The target is a peptidase S26 domain-containing protein from Pentapetalae.

Target sequence: MGLGNLKQLAPFIKEAFQHTLLVAKFLCGIHVTNTYLCTFALTQGPSMLPTFSLTGDLILAEKLSTRFEKMQQGDVVLVRSPENPRKIVVKRLMGMGGDTVKYAAGPGNNDKKDTIVVPDGHVWIEGDNKFDTNDSKKFGPVPYGLVQGRVFWIVWPPENFGSVGREVR

Starting nanobody, numbered sequentially along the chain: QVQLQESGGGLVQAGGSLRLSCAASAAISSFDAVGWYRQAPGKERAAAAAAYRNGTTYAADSVKGRFTISRDNAKNTVYLQMNSLKPEDTAVYYCAAYPYPRYAPGYWGQGTQVTVSS

Computed backbone of the complex, before any changes:
Amino acid sequence: MGLGNLKQLAPFIKEAFQHTLLVAKFLCGIHVTNTYLCTFALTQGPSMLPTFSLTGDLILAEKLSTRFEKMQQGDVVLVRSPENPRKIVVKRLMGMGGDTVKYAAGPGNNDKKDTIVVPDGHVWIEGDNKFDTNDSKKFGPVPYGLVQGRVFWIVWPPENFGSVGREVR
Amino acid sequence: QVQLQESGGGLVQAGGSLRLSCAASAAISSFDAVGWYRQAPGKERAAAAAAYRNGTTYAADSVKGRFTISRDNAKNTVYLQMNSLKPEDTAVYYCAAYPYPRYAPGYWGQGTQVTVSS
Repeated sequence: MGLGNLKQLAPFIKEAFQHTLLVAKFLCGIHVTNTYLCTFALTQGPSMLPTFSLTGDLILAEKLSTRFEKMQQGDVVLVRSPENPRKIVVKRLMGMGGDTVKYAAGPGNNDKKDTIVVPDGHVWIEGDNKFDTNDSKKFGPVPYGLVQGRVFWIVWPPENFGSVGREVR
Repeated sequence: QVQLQESGGGLVQAGGSLRLSCAASAAISSFDAVGWYRQAPGKERAAAAAAYRNGTTYAADSVKGRFTISRDNAKNTVYLQMNSLKPEDTAVYYCAAYPYPRYAPGYWGQGTQVTVSS
């Protein structure tokens, strides 16, 4: 391990370090984008039929609306499940703090409805599939901090490719 | 105001079949979703099967492959064909229809009893 061998390796060591820094910068850029701007998610289950398929769709969610509190009624949102915090679910936002929400008529009486005023700092979420969904009708309003992003695009499968619209009253 | 009337319930032996009908007072093709719930004694209401405006059908896992939903737009009637019935399928079956947009309240029938004896 002579001094001459170290001098011969210095340009290669410098170039390797510079390429390593470039790769690190690129990976940091991807991390920041995924953390703060947008993320992919895969849907599962029946709760958002027919908006998403039962077999699953690859969707794209943006995080700016949730970070700046610009969510609106009718947006499709990713939410960390209050019943199982390890699980992220996809639901439709039906109300925010201060909104009045009417939900779920019971069987045998089409006028049977419940009403709630959504507490400050909370949201009311429901699945599009009224026949099979576990949402705020069962577990109540959800703290806003559990909202992870707004879904705006279906990336896959190709037959479903396109924007996910807001359903406004 | 939409009215839904179920029919076709009754007593059947295990392994048998029934066909439930739900007659609607309005065109069923105009609803976003039509389908069936069931509620067994002492249990929460659960979905059985549904059909959506886009032609997609849904069946709960407990009845998948055994129950088939269909509709006859000319008769404004939704059918639930129930095959290979089990005692666990004993419940009151409710027809439901949901208009578009999805945030609007749905309509429900009065229910029809299905009893599956062993």

All structures and binding outcomes here are computational predictions, and none has been measured.

## Mutant 1

In the binder, Y52 rests on target L49 and P50 and hydrogen-bonds to N129. Binder Y100 grazes target E167, while R102 salt-bridges to it and lies near target P50, D128 and R92. For predicted binding, is Y52G/Y100R/R102L an upgrade or a downgrade?

Result: A large downgrade. No reliable binding pose emerges, perhaps because an aromatic ring and a salt bridge disappear together.

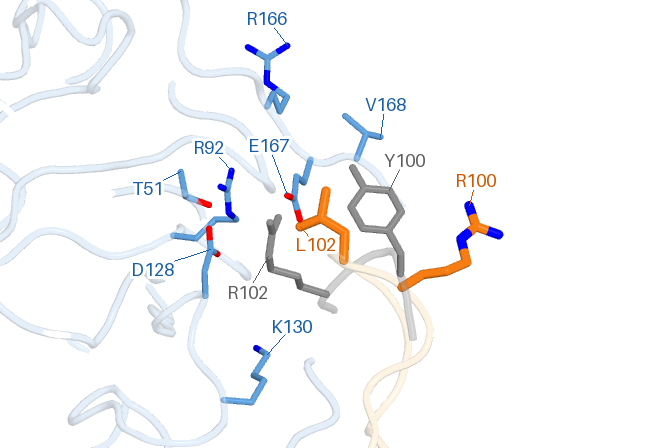
R102L and Y100R overlaid on the parent pose, with old side chains gray, new ones orange, and target residues including R92, D128 and E167 blue. Throughout, dashed lines are the polar contacts of just the one model drawn; the text follows the consensus of the predictions, so the two can differ.

## Mutant 2

Y52V/Y98L/G106T changes binder Y52 again, plus Y98, which lies against target K130 and F131, and G106, which brushes target N110. Which way does predicted affinity move?

Result: Sharply downward. The pose is uncertain. Valine and leucine are hydrophobic, but may not cover what the two flat rings do.

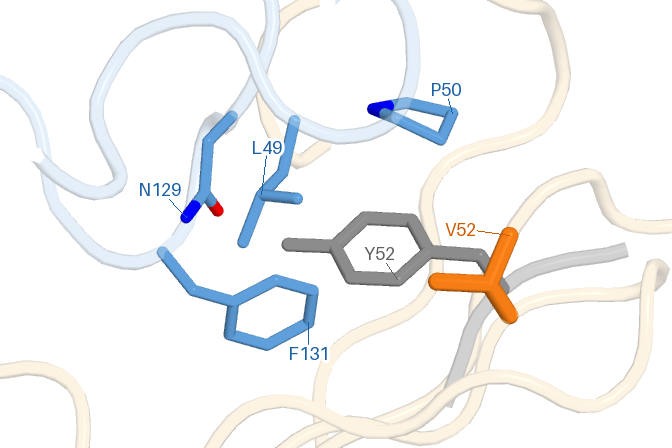
Y52V overlaid on the parent pose, near target L49, P50 and N129.

## Mutant 3

Binder A104, in CDR3, has no lasting target contact. Does A104S help or hurt modelled binding?

Result: Neither, so the parent sequence stays. Serine finds no steady partner either, which probably explains the tie.

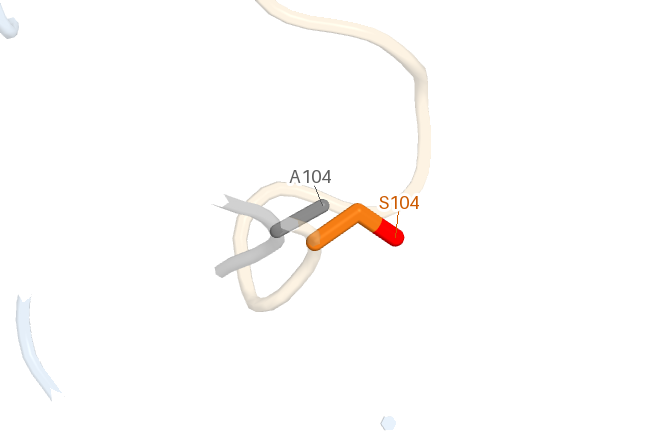
Binder A104S, with no target residue close enough to draw.

## Mutant 4

Binder Y58 touches target P46, L49 and D132, Y98 meets target K130 and F131, and Y103 meets target M94, V168 and R169. Does Y58Q/Y98D/Y103E make a stronger predicted partner?

Result: No, a much weaker one, without a dependable pose. Smaller polar side chains likely suit these partly hydrophobic patches poorly, though no single replacement can be blamed.

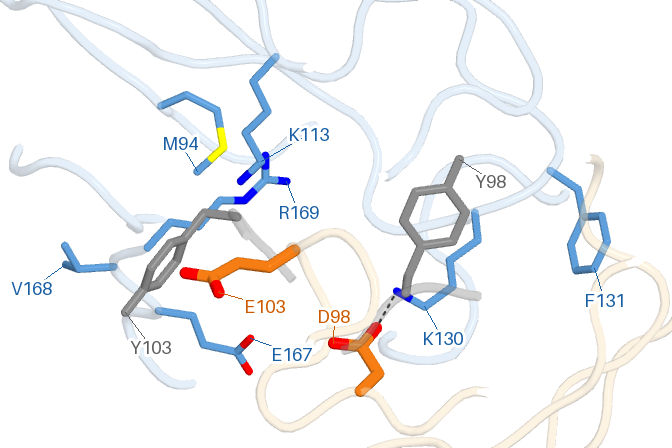
Y103E and Y98D near target M94, K130, F131 and R169.

## Mutant 5

Binder A50 and Y98 both touch target F131, while Y52 covers target L49 and P50. Is A50S/Y52P/Y98D a predicted upgrade or downgrade?

Result: A large downgrade. The binder cannot be placed with confidence. Proline removes the aromatic ring and may also distort CDR2.

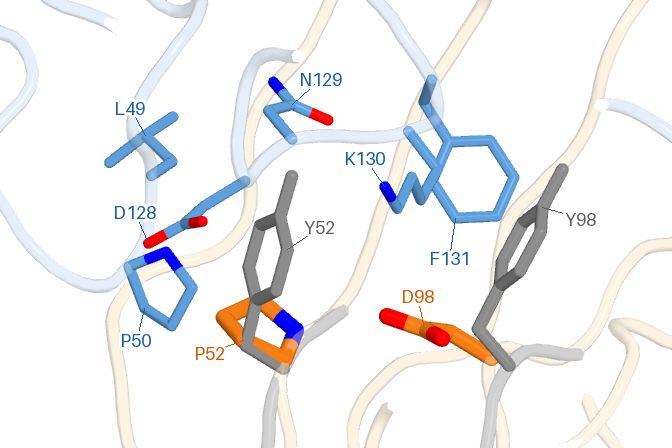
Y52P and Y98D overlaid on the parent pose, near target L49, P50, K130 and F131.

## Mutant 6

Y52F removes only the hydroxyl from binder Y52, the residue hydrogen-bonded to target N129. Where does computed affinity go?

Result: Upward, and Y52F enters the parent sequence. F52 nestles against target L49, P50 and N129, while binder Y58 trades target D132 for F131. This patch seems to value a nonpolar ring above the hydrogen bond.

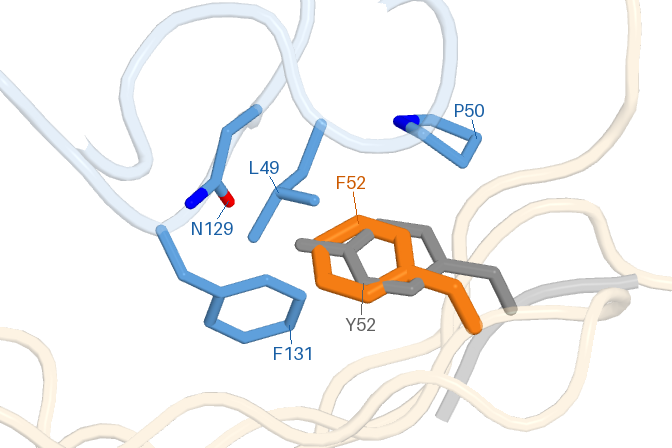
Y52F beside target L49, P50, N129 and F131.

## Mutant 7

Binder Y98 leans on target K130 and F131. Does removing its hydroxyl with Y98F help or hurt predicted binding?

Result: Neither, and Y98 stays. F98 keeps both contacts, and binder A33 settles against target F131. The hydroxyl appears dispensable.

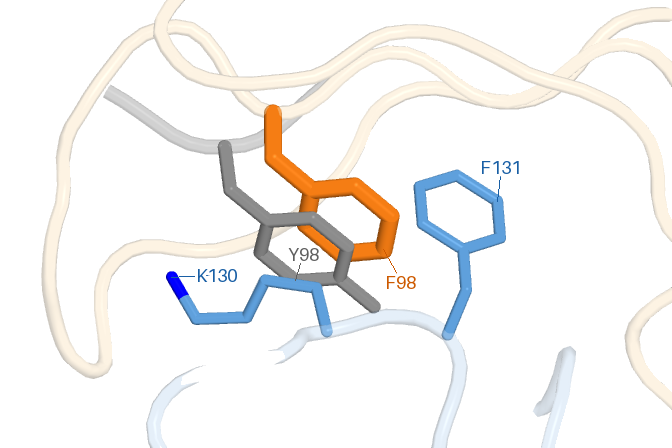
Y98F beside target K130 and F131.

## Mutant 8

Y98D swaps that same binder ring for a short acid. Is this a stronger predicted partner than the parent sequence?

Result: No, an equivalent one, which is not kept. D98 holds target K130 but loses F131. Binder N54 gains target P50 and Y58 regains target D132, possibly compensating. The earlier losses involving Y98D may therefore owe more to the accompanying replacements.

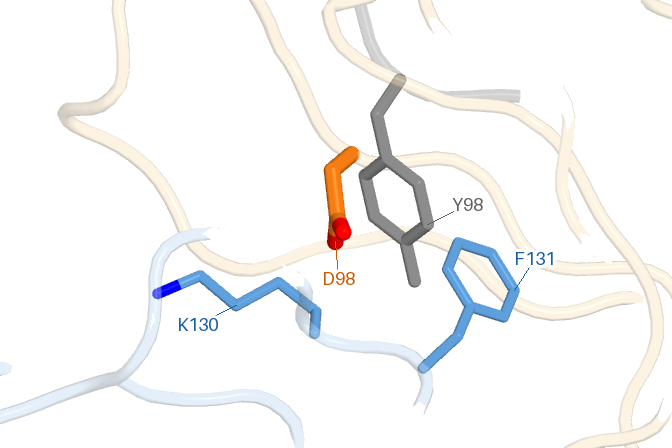
Y98D beside target K130 and F131.

## Mutant 9

Binder Y58, in CDR2, now touches target P46, L49 and F131. For modelled binding, is Y58F an upgrade or a downgrade?

Result: A sideways move, so Y58 stays. F58 makes the same contacts, suggesting that the ring does the work here.

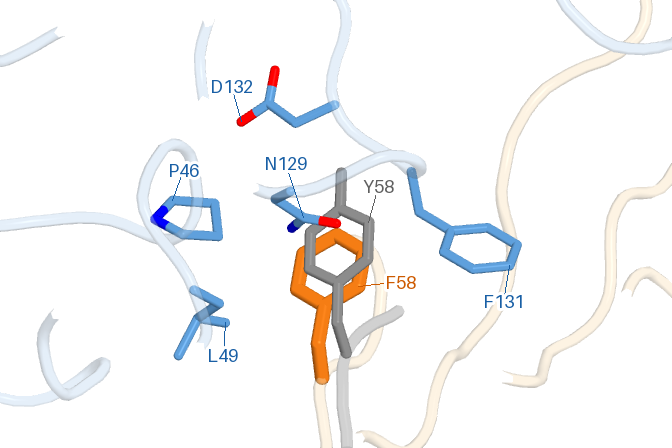
Y58F near target P46, L49, F131 and D132.

## Mutant 10

In the binder's CDR1, D32 skims target P50, while A33 and G35 just reach target F131. Which way does D32N/A33Y/G35P move expected affinity?

Result: Far downward, with no trustworthy pose. Tyrosine may crowd the interface, or proline may strain the backbone; the faint original contacts do not settle it.

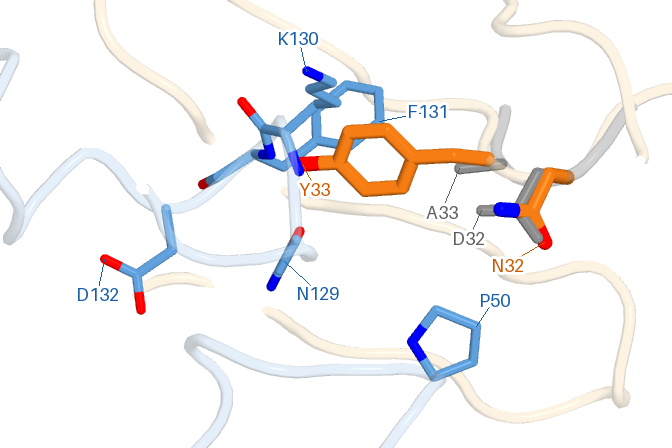
A33Y and D32N overlaid on the parent pose, near target P50, K130 and F131.

## Mutant 11

In the binder's CDR3, Y98 meets target K130 and F131, P101 has no steady partner, and Y103 touches target R169. Does Y98R/P101K/Y103R help or hurt predicted binding?

Result: It hurts badly, leaving the pose unresolved. The added positive charges plausibly repel target K130 and R169.

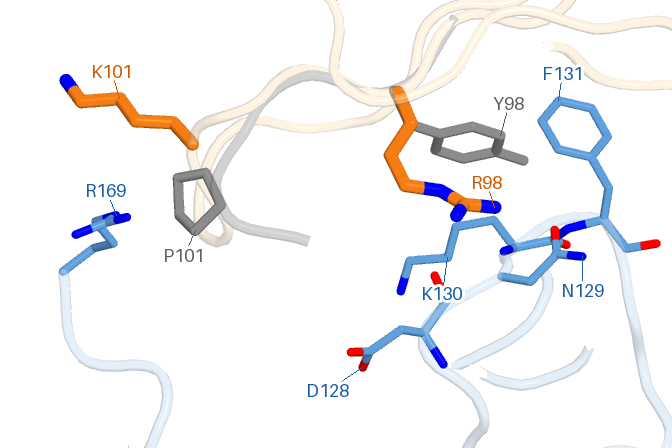
Y98R and P101K overlaid on the parent pose, near target K130, F131 and R169.

## Mutant 12

Binder A50 and Y58 both contact target F131, and Y100 grazes target E167. Does A50R/Y58S/Y100T give a stronger modelled partner?

Result: No, a far weaker one, with no convincing pose. Arginine may be too bulky beside target F131, while serine probably leaves target P46 and L49 uncovered.

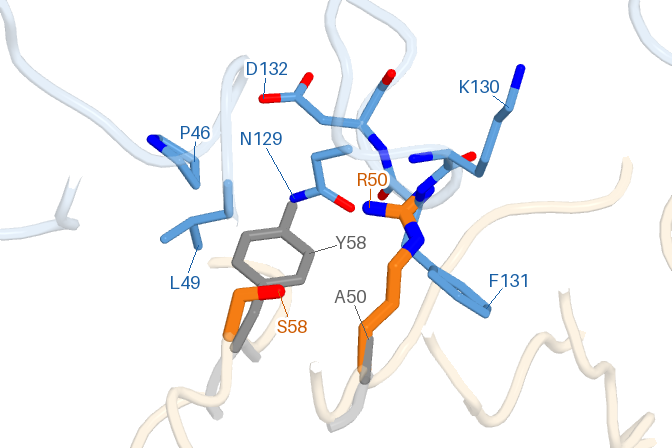
Y58S and A50R overlaid on the parent pose, near target P46, L49 and F131.

## Mutant 13

Binder R102 salt-bridges to target D128 and E167 and makes a backbone hydrogen bond to K130, but sits near the target's positive R92. Binder A104 and G106 lack steady contacts. Is R102F/A104S/G106R a predicted upgrade or downgrade?

Result: An upgrade, and all three join the parent sequence. The pose shifts, placing F102 against target R92, M94, E167 and V168. Binder R106 touches target A104 and hydrogen-bonds to the backbone of target A105 and G106, while binder S104 makes only glancing contact.

Target K130 gains a salt bridge with binder D32 and loses its hydrogen bond with binder Y37. Binder N54 and T56 reach target P50. Better packing and less repulsion may contribute, but no replacement earns sole credit, and A104S alone is neutral in the starting design.

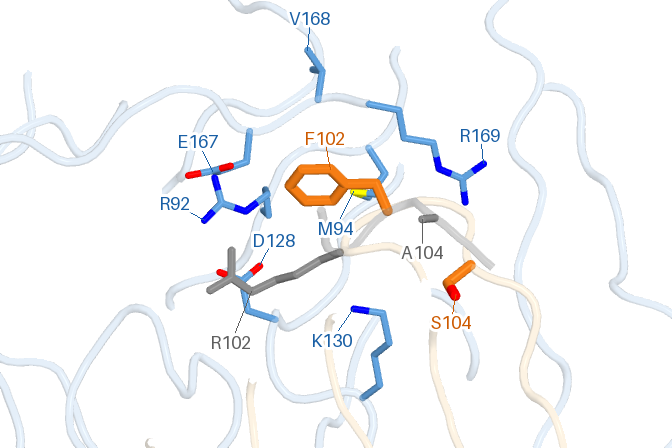
R102F and A104S near target R92, M94, E167 and V168.

## Mutant 14

Binder D32 pairs with target K130, Y58 spans target P46, L49, F131 and D132, and Y98 touches target K130 and F131. Where does D32Q/Y58H/Y98E take computed affinity?

Result: Steeply downward. Q32 touches target P50 but forfeits the salt bridge, and H58 and E98 both lose target F131. Binder N54, T56 and P101 also lose contacts. A looser grip around target K130 and F131 is the likely cause.

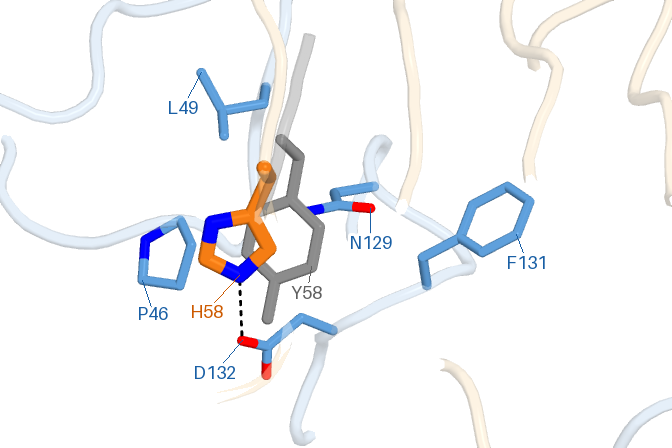
Y58H near target P46, L49, F131 and D132.

## Mutant 15

Binder F52 sits against target L49, P50 and N129. Does F52W help or hurt predicted binding?

Result: Neither, so F52 stays. Tryptophan keeps those contacts and adds target F131, while binder N54 loses target P50. The two effects may cancel.

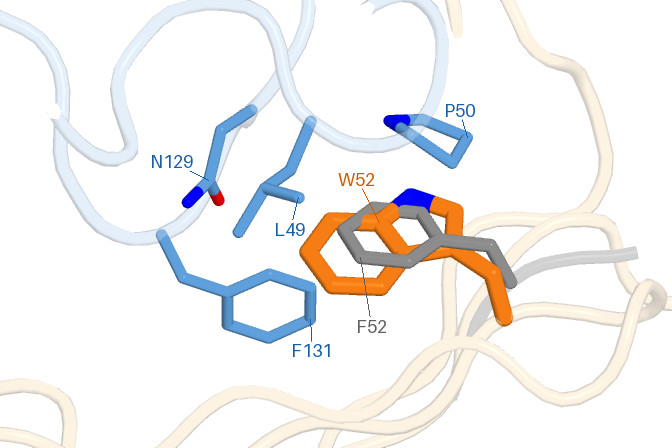
F52W beside target L49, P50, N129 and F131.

## Mutant 16

Binder G35 brushes target F131, N54 touches target P50, and Y58 covers target P46, L49 and F131 while hydrogen-bonding to D132. Is G35Y/N54Y/Y58I a stronger predicted partner?

Result: No, a much weaker one, with no reliable pose. Crowding at binder position 35 or loss of the Y58 ring could be responsible.

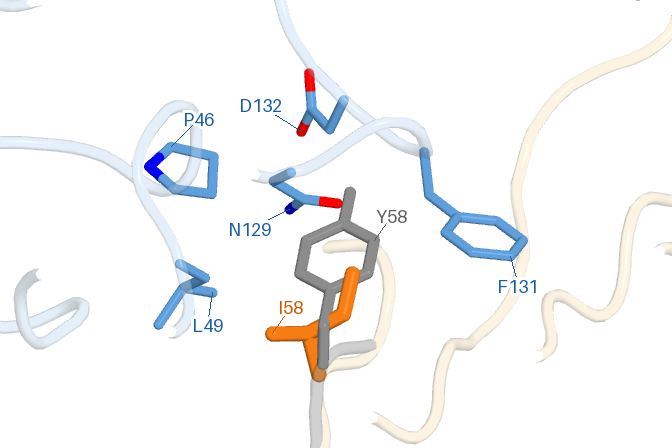
Y58I overlaid on the parent pose, near target P46, L49, F131 and D132.

## What the predictions favor

The best design carries Y52F/R102F/A104S/G106R. Its predicted binding is far better than the starting nanobody's, with moderate confidence in the modelled interface.

Final sequence: QVQLQESGGGLVQAGGSLRLSCAASAAISSFDAVGWYRQAPGKERAAAAAAFRNGTTYAADSVKGRFTISRDNAKNTVYLQMNSLKPEDTAVYYCAAYPYPFYSPRYWGQGTQVTVSS

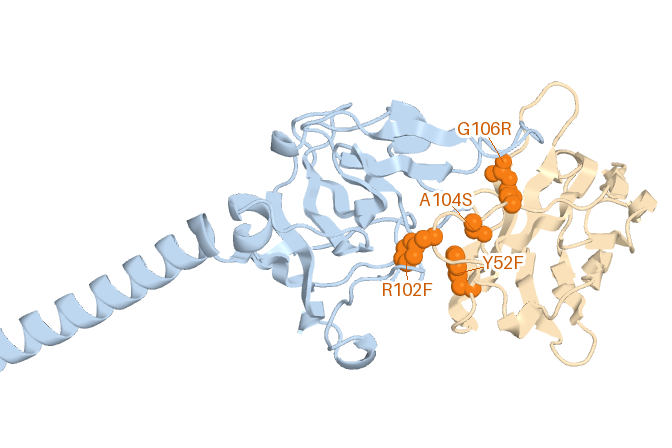
The final complex, with the target pale blue, the binder pale orange and side chains that differ from the start as orange spheres.

The predictions favor a binder that surrounds target F131 with aromatic Y37, Y58 and Y98 and small A47 and A50, while acidic D32 pairs with target K130. Against target L49 and P50, binder position 52 does best with phenylalanine or tryptophan. In single replacements, position 58 accepts phenylalanine, and position 98 tolerates even aspartate.

In CDR3, the favored combination puts aromatic F102 and Y103 against target M94 and its neighbors, with the long R106 donating hydrogen bonds to the target's backbone.

The predictions disfavor mutants that strip the large rings from binder positions 52 or 58, put proline or bulk at 35, place arginine at 50, or add positive charge across 98, 101 and 103. Each of those losses involves several replacements, so the warnings are firmer for the combinations than for any one position.